# Mutating a nanobody against an SH3-like domain

The target is an SH3-like domain-containing protein from Actinophytocola sp.

Target sequence: MTLEPGLAVRTRLHSASGHTRLPIYVRGRPGTVHALRGHFPFPDELARHGRAEPQALYCVRFLATDLWGPDAGEHRVYLDLFESYLEIEG

Starting nanobody, numbered sequentially like the target: QVQLQESGGGLVQPGGSLRLSCAASGSISSNYLIGWYRQAPGKQREPVAISDSRGETDYAEPVKGRFTISRDNAQNKVYLQMNSLKPEDTAVYYCWLDRRRTGRNSWGQGTQVTVSS

All structures and binding effects described here come from calculation, not from experiment.

1. The first mutant changes nanobody Asn31 to Phe in CDR1, and Asp98 to Leu and Asn105 to Ile in CDR3. Asn31 has no steady contact, Asp98 forms a salt bridge with target Arg10, and Asn105 hydrogen-bonds to target Asp66. The combination is predicted to be harmful, and the starting design remains the parent. No reliable binding pose emerges, perhaps because two charged target residues lose their polar partners at once.

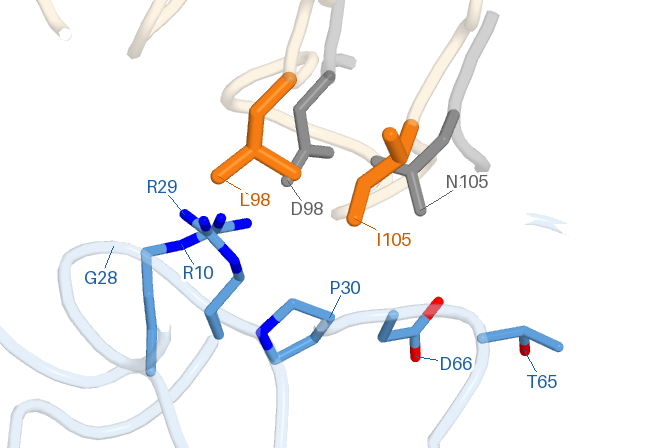
Asp98 to Leu and Asn105 to Ile near target Arg10 and Asp66, with old side chains gray, new ones orange and target residues blue. Only one of the repeated predictions is pictured each time, with dashes for its possible hydrogen bonds; only those that persist from model to model count as bonds in the text.

2. Next, Leu33 goes to Asn, Glu56 to Tyr and Arg101 to Pro, one in each CDR. Leu33 rests on target Gly28, Glu56 grazes target Leu13 and His14, and Arg101 brushes target Glu89. This mutant is also predicted to be harmful and is dropped. Its placement is uncertain. Lost nonpolar packing, an added ring or a proline-stiffened loop could each be responsible.

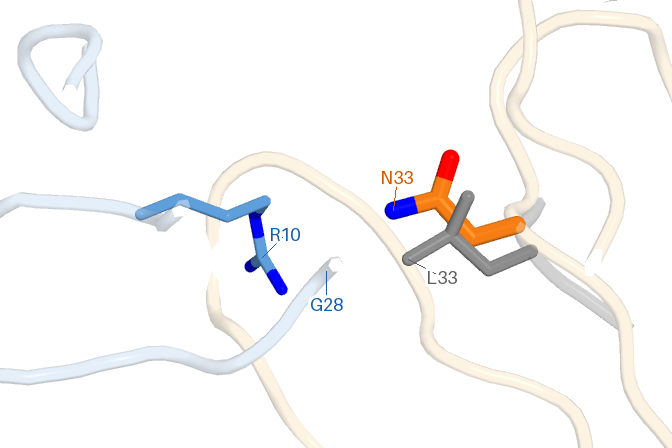
Leu33 to Asn beside target Arg10 and Gly28.

3. Tyr59 to Arg in CDR2 is paired with Gly103 to Val in CDR3. The old residues only skim the target, at Ile24 and Asp66 respectively. The pair is predicted to be harmless but offers no gain, so the parent stays. Arg59 still skims Ile24, Val103 makes no lasting contact, and nanobody Glu56 settles against target His14. Both positions seem peripheral enough to accept these changes.

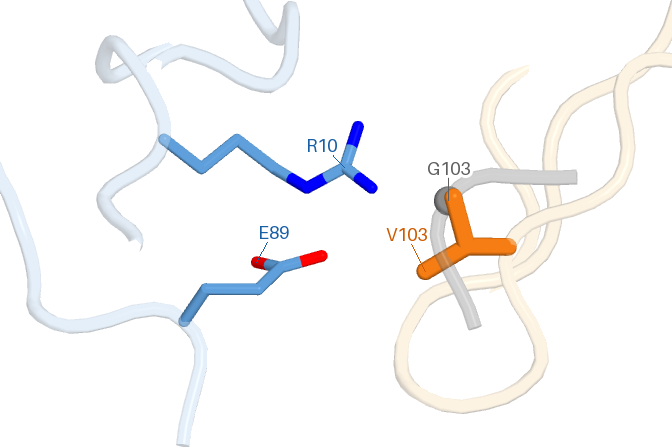
Gly103 to Val, shown with target Arg10 and Glu89.

4. Two aspartates are replaced, Asp52 to Asn in CDR2 and Asp98 to His in CDR3. Asp52 lies against target Leu13, while Asp98 pairs with target Arg10. Together the mutations are predicted to be helpful, and the mutant becomes the parent. Asn52 keeps the Leu13 contact, and His98 hydrogen-bonds to Arg10 and packs against target Pro30. Nanobody Tyr32 now reaches target Arg10 and Gly28, and Glu56 meets target His14. A neutral amide may suit a leucine neighbor better than a charge does, and the added packing may repay the lost salt bridge.

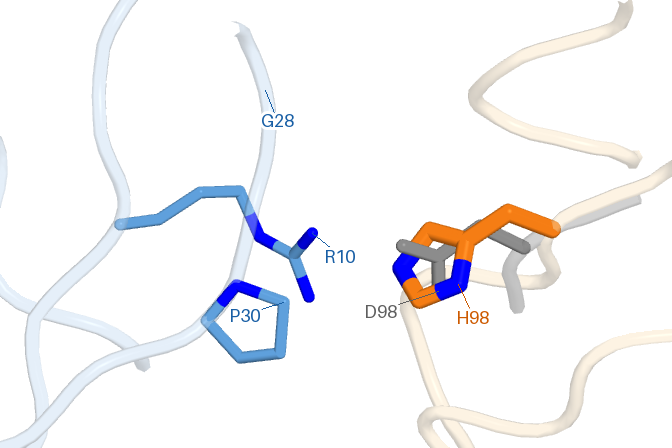
Asp98 to His with target Arg10, Gly28 and Pro30.

5. This mutant carries Leu33 to Ile and Tyr59 to Phe. Leu33 contacts target Gly28, and Tyr59 lies at the fringe of target Ile24. Though both changes are conservative, their effect is predicted to be very harmful, and neither is kept. The nanobody has no dependable pose. Isoleucine branches closer to the backbone than leucine and might fit these surroundings poorly, but the contacts do not explain so large a loss.

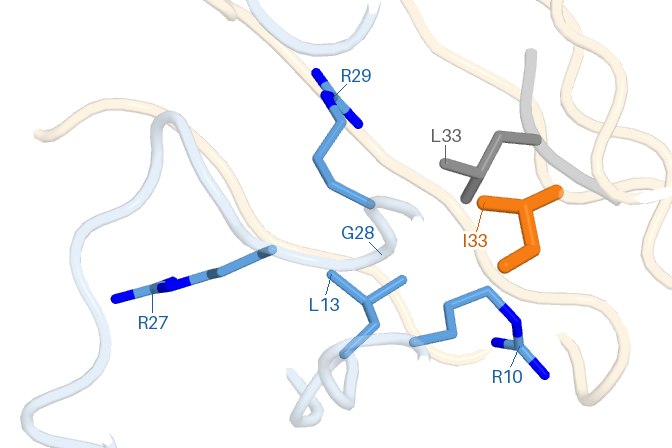
Leu33 to Ile among target Leu13, Arg27, Gly28 and Arg29.

6. Leu33 to Ile now accompanies Arg100 to Trp in CDR3. Leu33 sits on target Gly28. Arg100 forms salt bridges with target Glu87 and Glu89, while lying against the like-charged target Arg10. The result is predicted to be very harmful, leaving the parent unchanged. No credible complex is modelled. Tryptophan cannot replace the charge pairing with the glutamates, which may add to any cost at position 33.

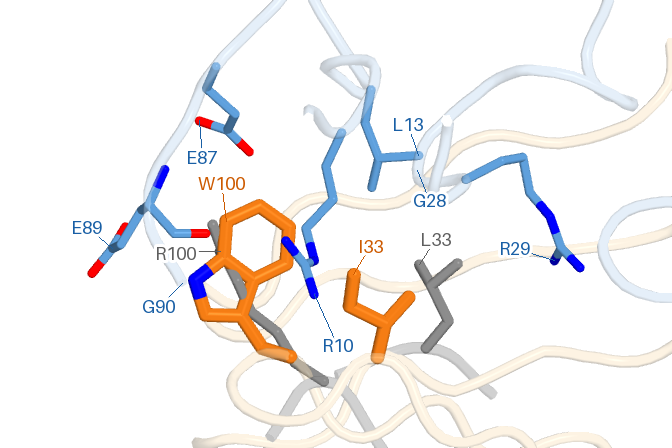
Arg100 to Trp and Leu33 to Ile with target Arg10, Gly28, Glu87 and Glu89.

7. Within CDR3, His98 changes to Gln and Arg100 to Tyr. His98 touches target Arg10 and Pro30, and Arg100 bridges target Glu87 and Glu89. The mutant is predicted to be harmful and is set aside. Gln98 preserves both histidine contacts. Tyr100 packs against Arg10 and bonds to it through the backbone, but both salt bridges disappear, as does the packing of nanobody Tyr32. These losses probably outweigh the relief of separating two positive charges.

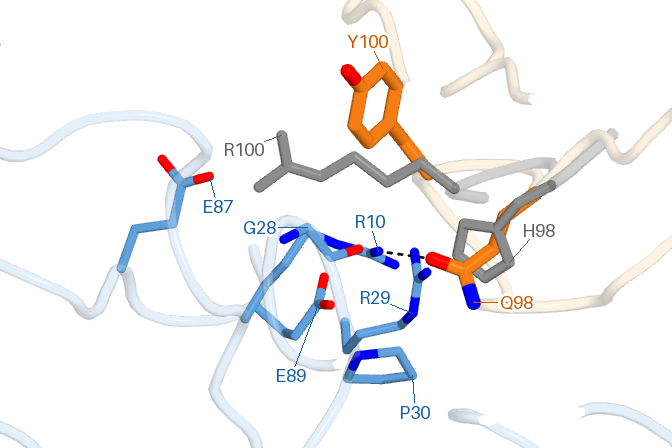
Arg100 to Tyr and His98 to Gln near target Arg10, Pro30, Glu87 and Glu89.

8. Leu33 to Ile is combined with Tyr59 to Leu. In the parent, Leu33 meets target Gly28 and Tyr59 hardly reaches target Ile24. The prediction is that this pair is very harmful, and it is discarded. Again the pose is unresolved. Since position 59 accepted arginine earlier, suspicion falls on Ile33 in this parent, although it has not been tested alone.

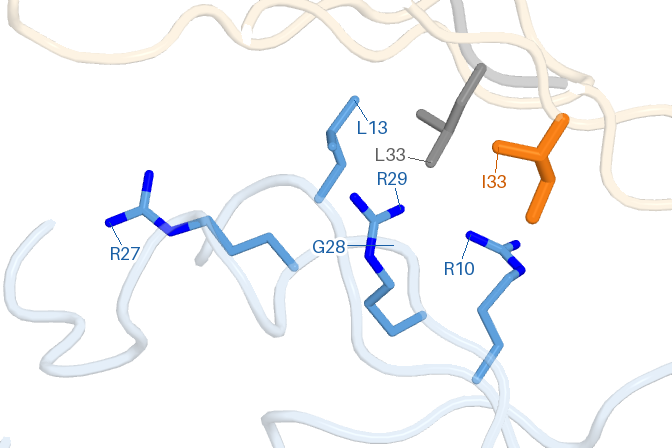
Leu33 to Ile, shown with target Arg10, Leu13 and Gly28.

9. Three tyrosines enter together: Leu33 to Tyr, Asn52 to Tyr and Arg100 to Tyr. The old residues contact target Gly28, target Leu13, and target Arg10, Glu87 and Glu89, respectively. This set is predicted to be very harmful, so the parent stands. No trustworthy pose is found. Rings at 33 and 52 may crowd the interface, while the charge at 100 is also lost.

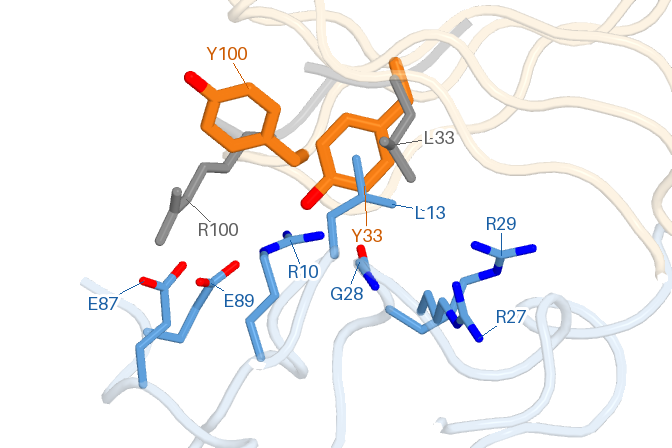
Arg100 to Tyr and Leu33 to Tyr laid onto the parent's pose, with target Arg10, Gly28, Glu87 and Glu89.

10. Smaller polar residues come in with Leu33 to Thr and Arg100 to Asn. Leu33 covers target Gly28, and Arg100 reaches past target Arg10 to Glu87 and Glu89. The changes are predicted to be very harmful and are not retained. The model cannot place the nanobody with confidence. Threonine offers less nonpolar surface, and asparagine is probably too short, as well as uncharged, to serve the glutamates.

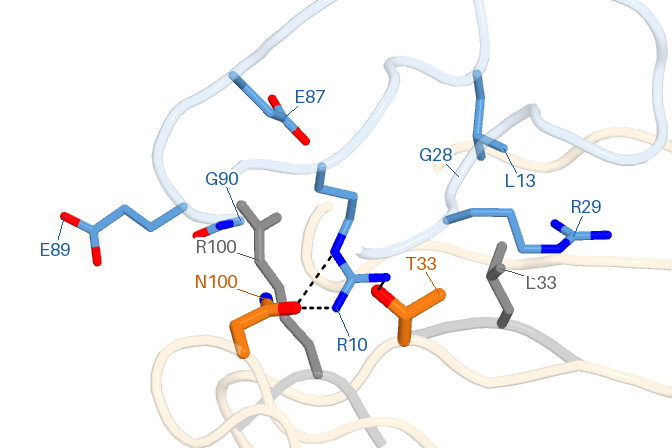
Arg100 to Asn and Leu33 to Thr with target Arg10, Gly28, Glu87 and Glu89.

11. The next mutant has Asn31 to Ser in CDR1 and Asp58 to Ser in CDR2. Asn31 makes no regular contact, whereas Asp58 packs against target Arg27 and forms a salt bridge with it. The pair is predicted to be helpful and is carried forward as the new parent. Ser31 remains clear of the target, and Ser58 both packs against and hydrogen-bonds to Arg27. A small hydroxyl may satisfy this loop arginine while being cheaper to strip of water than a carboxylate, though Ser31 could contribute indirectly.

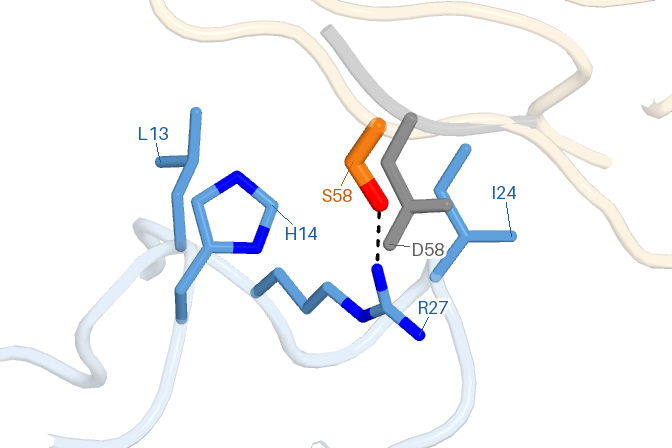
Asp58 to Ser beside target His14, Ile24 and Arg27.

12. Trp96 goes to Glu and Arg100 to Leu, both in CDR3. Trp96 lies against target Arg29, and Arg100 touches target Arg10, Glu87 and Glu89. This exchange is predicted to be harmful, and the parent is kept. Glu96 gains a salt bridge with Arg29, and nanobody Arg54 pairs with Glu87 near target Arg12, but Leu100 loses hold of the target. In the framework, Tyr37 loses its hydrogen bond to target Leu67 and its packing on Trp68, and Arg45 parts from target Asp71. The new ion pairs apparently cannot compensate, perhaps because the tryptophan's bulk helps seat the framework.

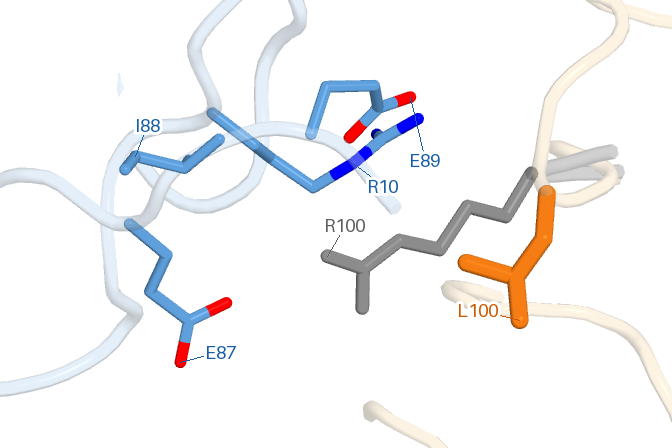
Arg100 to Leu near target Arg10, Glu87 and Glu89.

13. This mutant joins Tyr32 to Arg and Leu33 to Ile in CDR1 with His98 to Gly in CDR3. Tyr32 rests on target Arg10, Leu33 on target Gly28, and His98 on target Arg10 and Pro30. The three together are predicted to be helpful and give a new parent. Arg32 packs against Arg10 despite their like charges and forms a salt bridge with target Glu89. Ile33 now contacts target Leu13, while Gly98 has no steady contact. Nanobody Arg54 pairs with target Glu87, Glu56 reaches Leu13, and Arg100 no longer crowds Arg10, although Arg45 loses its salt bridge and Ser58 its packing. Ile33 appeared in three harmful mutants, so its effect probably depends on its neighbors. Removing the histidine side chain may give CDR1 room to shift.

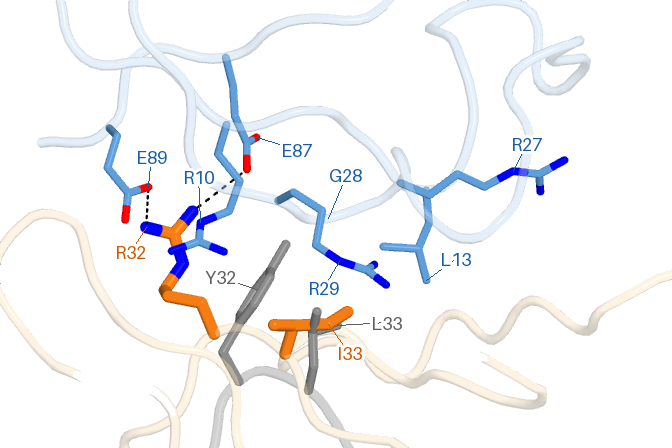
Tyr32 to Arg and Leu33 to Ile with target Arg10, Leu13, Gly28 and Glu89.

14. In CDR2, Ser51 changes to Val and Glu56 to Tyr. Ser51 just brushes target Leu13, and Glu56 lies along target Leu13 and His14. The mutant is predicted to be very harmful and is abandoned. It has no reliable pose. The bulkier side chains may not fit against this target loop, or valine may distort CDR2.

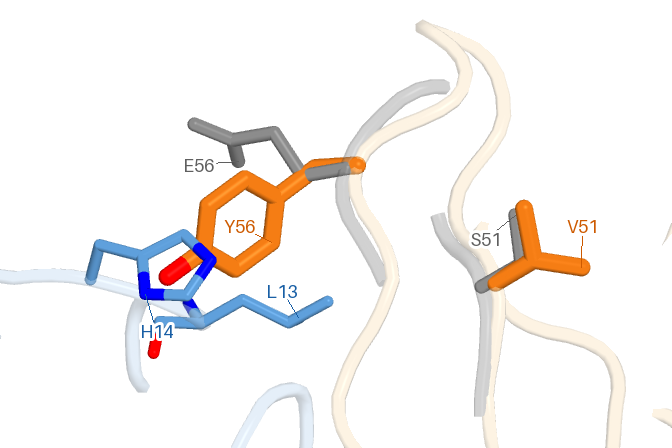
Glu56 to Tyr and Ser51 to Val laid onto the parent's pose beside target Leu13 and His14.

15. Asn52 to Trp and Ser58 to Ile in CDR2 come with Arg99 to Asn in CDR3. Asn52 contacts target Leu13, and Ser58 hydrogen-bonds to target Arg27. Arg99 makes a backbone hydrogen bond to target Arg10, packs against Pro30 and forms a salt bridge with Asp66. Predicted to be very harmful, the set leaves the parent in place. The binding mode becomes uncertain, plausibly because a large ring is added just as a hydrogen bond and a salt bridge are removed.

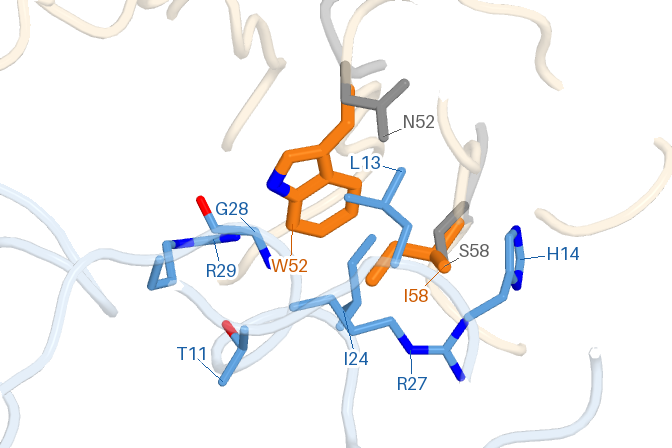
Asn52 to Trp and Ser58 to Ile laid onto the parent's pose with target Leu13, His14 and Arg27.

16. Two arginines are exchanged, Arg32 to Gly in CDR1 and Arg54 to Met in CDR2. Arg32 lies on target Arg10 and pairs with Glu89, while Arg54 pairs with target Glu87 close to Arg12. Their joint removal is predicted to be very harmful and is not adopted. No convincing pose remains. The attraction to the glutamates likely matters more than the repulsion from nearby target arginines.

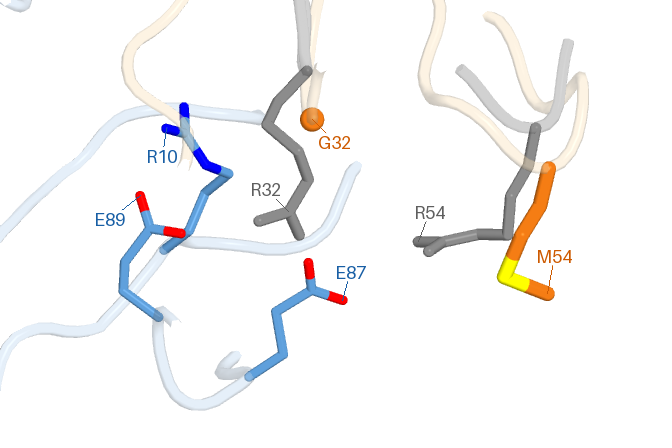
Arg32 to Gly and Arg54 to Met near target Arg10, Glu87 and Glu89.

17. Asn52 goes to Val and Glu56 to Phe in CDR2. Both old residues touch target Leu13, and Glu56 also touches His14. These mutations are predicted to be very harmful, and the parent is retained. The nanobody again cannot be placed reliably. Although leucine might seem to invite hydrophobic partners, this loop may require the shape or polarity of the existing residues.

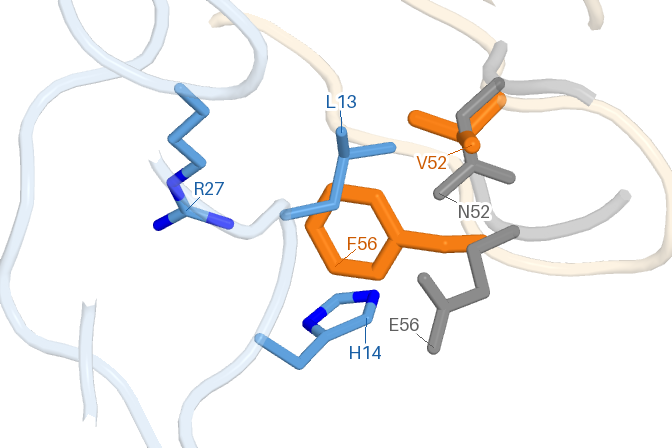
Glu56 to Phe and Asn52 to Val laid onto the parent's pose with target Leu13, His14 and Arg27.

The best design is mutant 13, which has a confidently modelled interface and is predicted to be far better than the start. It carries Asn31 to Ser, Tyr32 to Arg, Leu33 to Ile, Asp52 to Asn, Asp58 to Ser and Asp98 to Gly.

Final sequence: QVQLQESGGGLVQPGGSLRLSCAASGSISSSRIIGWYRQAPGKQREPVAISNSRGETSYAEPVKGRFTISRDNAQNKVYLQMNSLKPEDTAVYYCWLGRRRTGRNSWGQGTQVTVSS

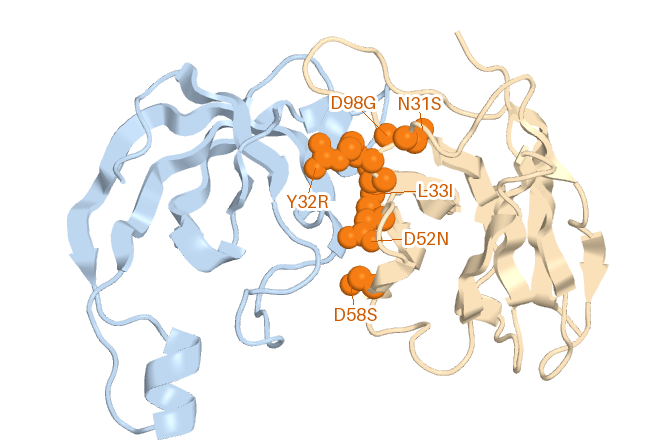
The final complex, with the target pale blue, the nanobody pale orange and side chains that differ from the start as orange spheres.

For this target, the predictions favor long, positive side chains facing its acidic residues: nanobody Arg32 at Glu89, Arg54 at Glu87 and Arg99 at Asp66, which also takes a hydrogen bond from Asn105. Arg100 is worth keeping, since every mutant replacing it fares worse, although it is not a steady contact in the final model. The target's Arg10 and Arg27 need no acidic partner, as glycine serves at nanobody position 98 and serine at 58.

Around target Leu13 and His14, the favored arrangement is aliphatic Ile33 and Ile50 beside polar Asn52 and Glu56, with Ile33 working only in the mutant that also brings Arg32 and Gly98. Broad side chains cover the rest of the site: nanobody Trp96 on target Arg29, Tyr37 on Leu67 and Trp68, and Trp107 on Gly69 and Pro70, with Pro47 against target Ile24 and Tyr25.

The predictions argue against aromatic rings at nanobody positions 52 and 56, polar or aromatic replacements at 33, and removing the arginines that face acidic residues. Because every mutant combines several changes, these preferences are inferences about residues working together.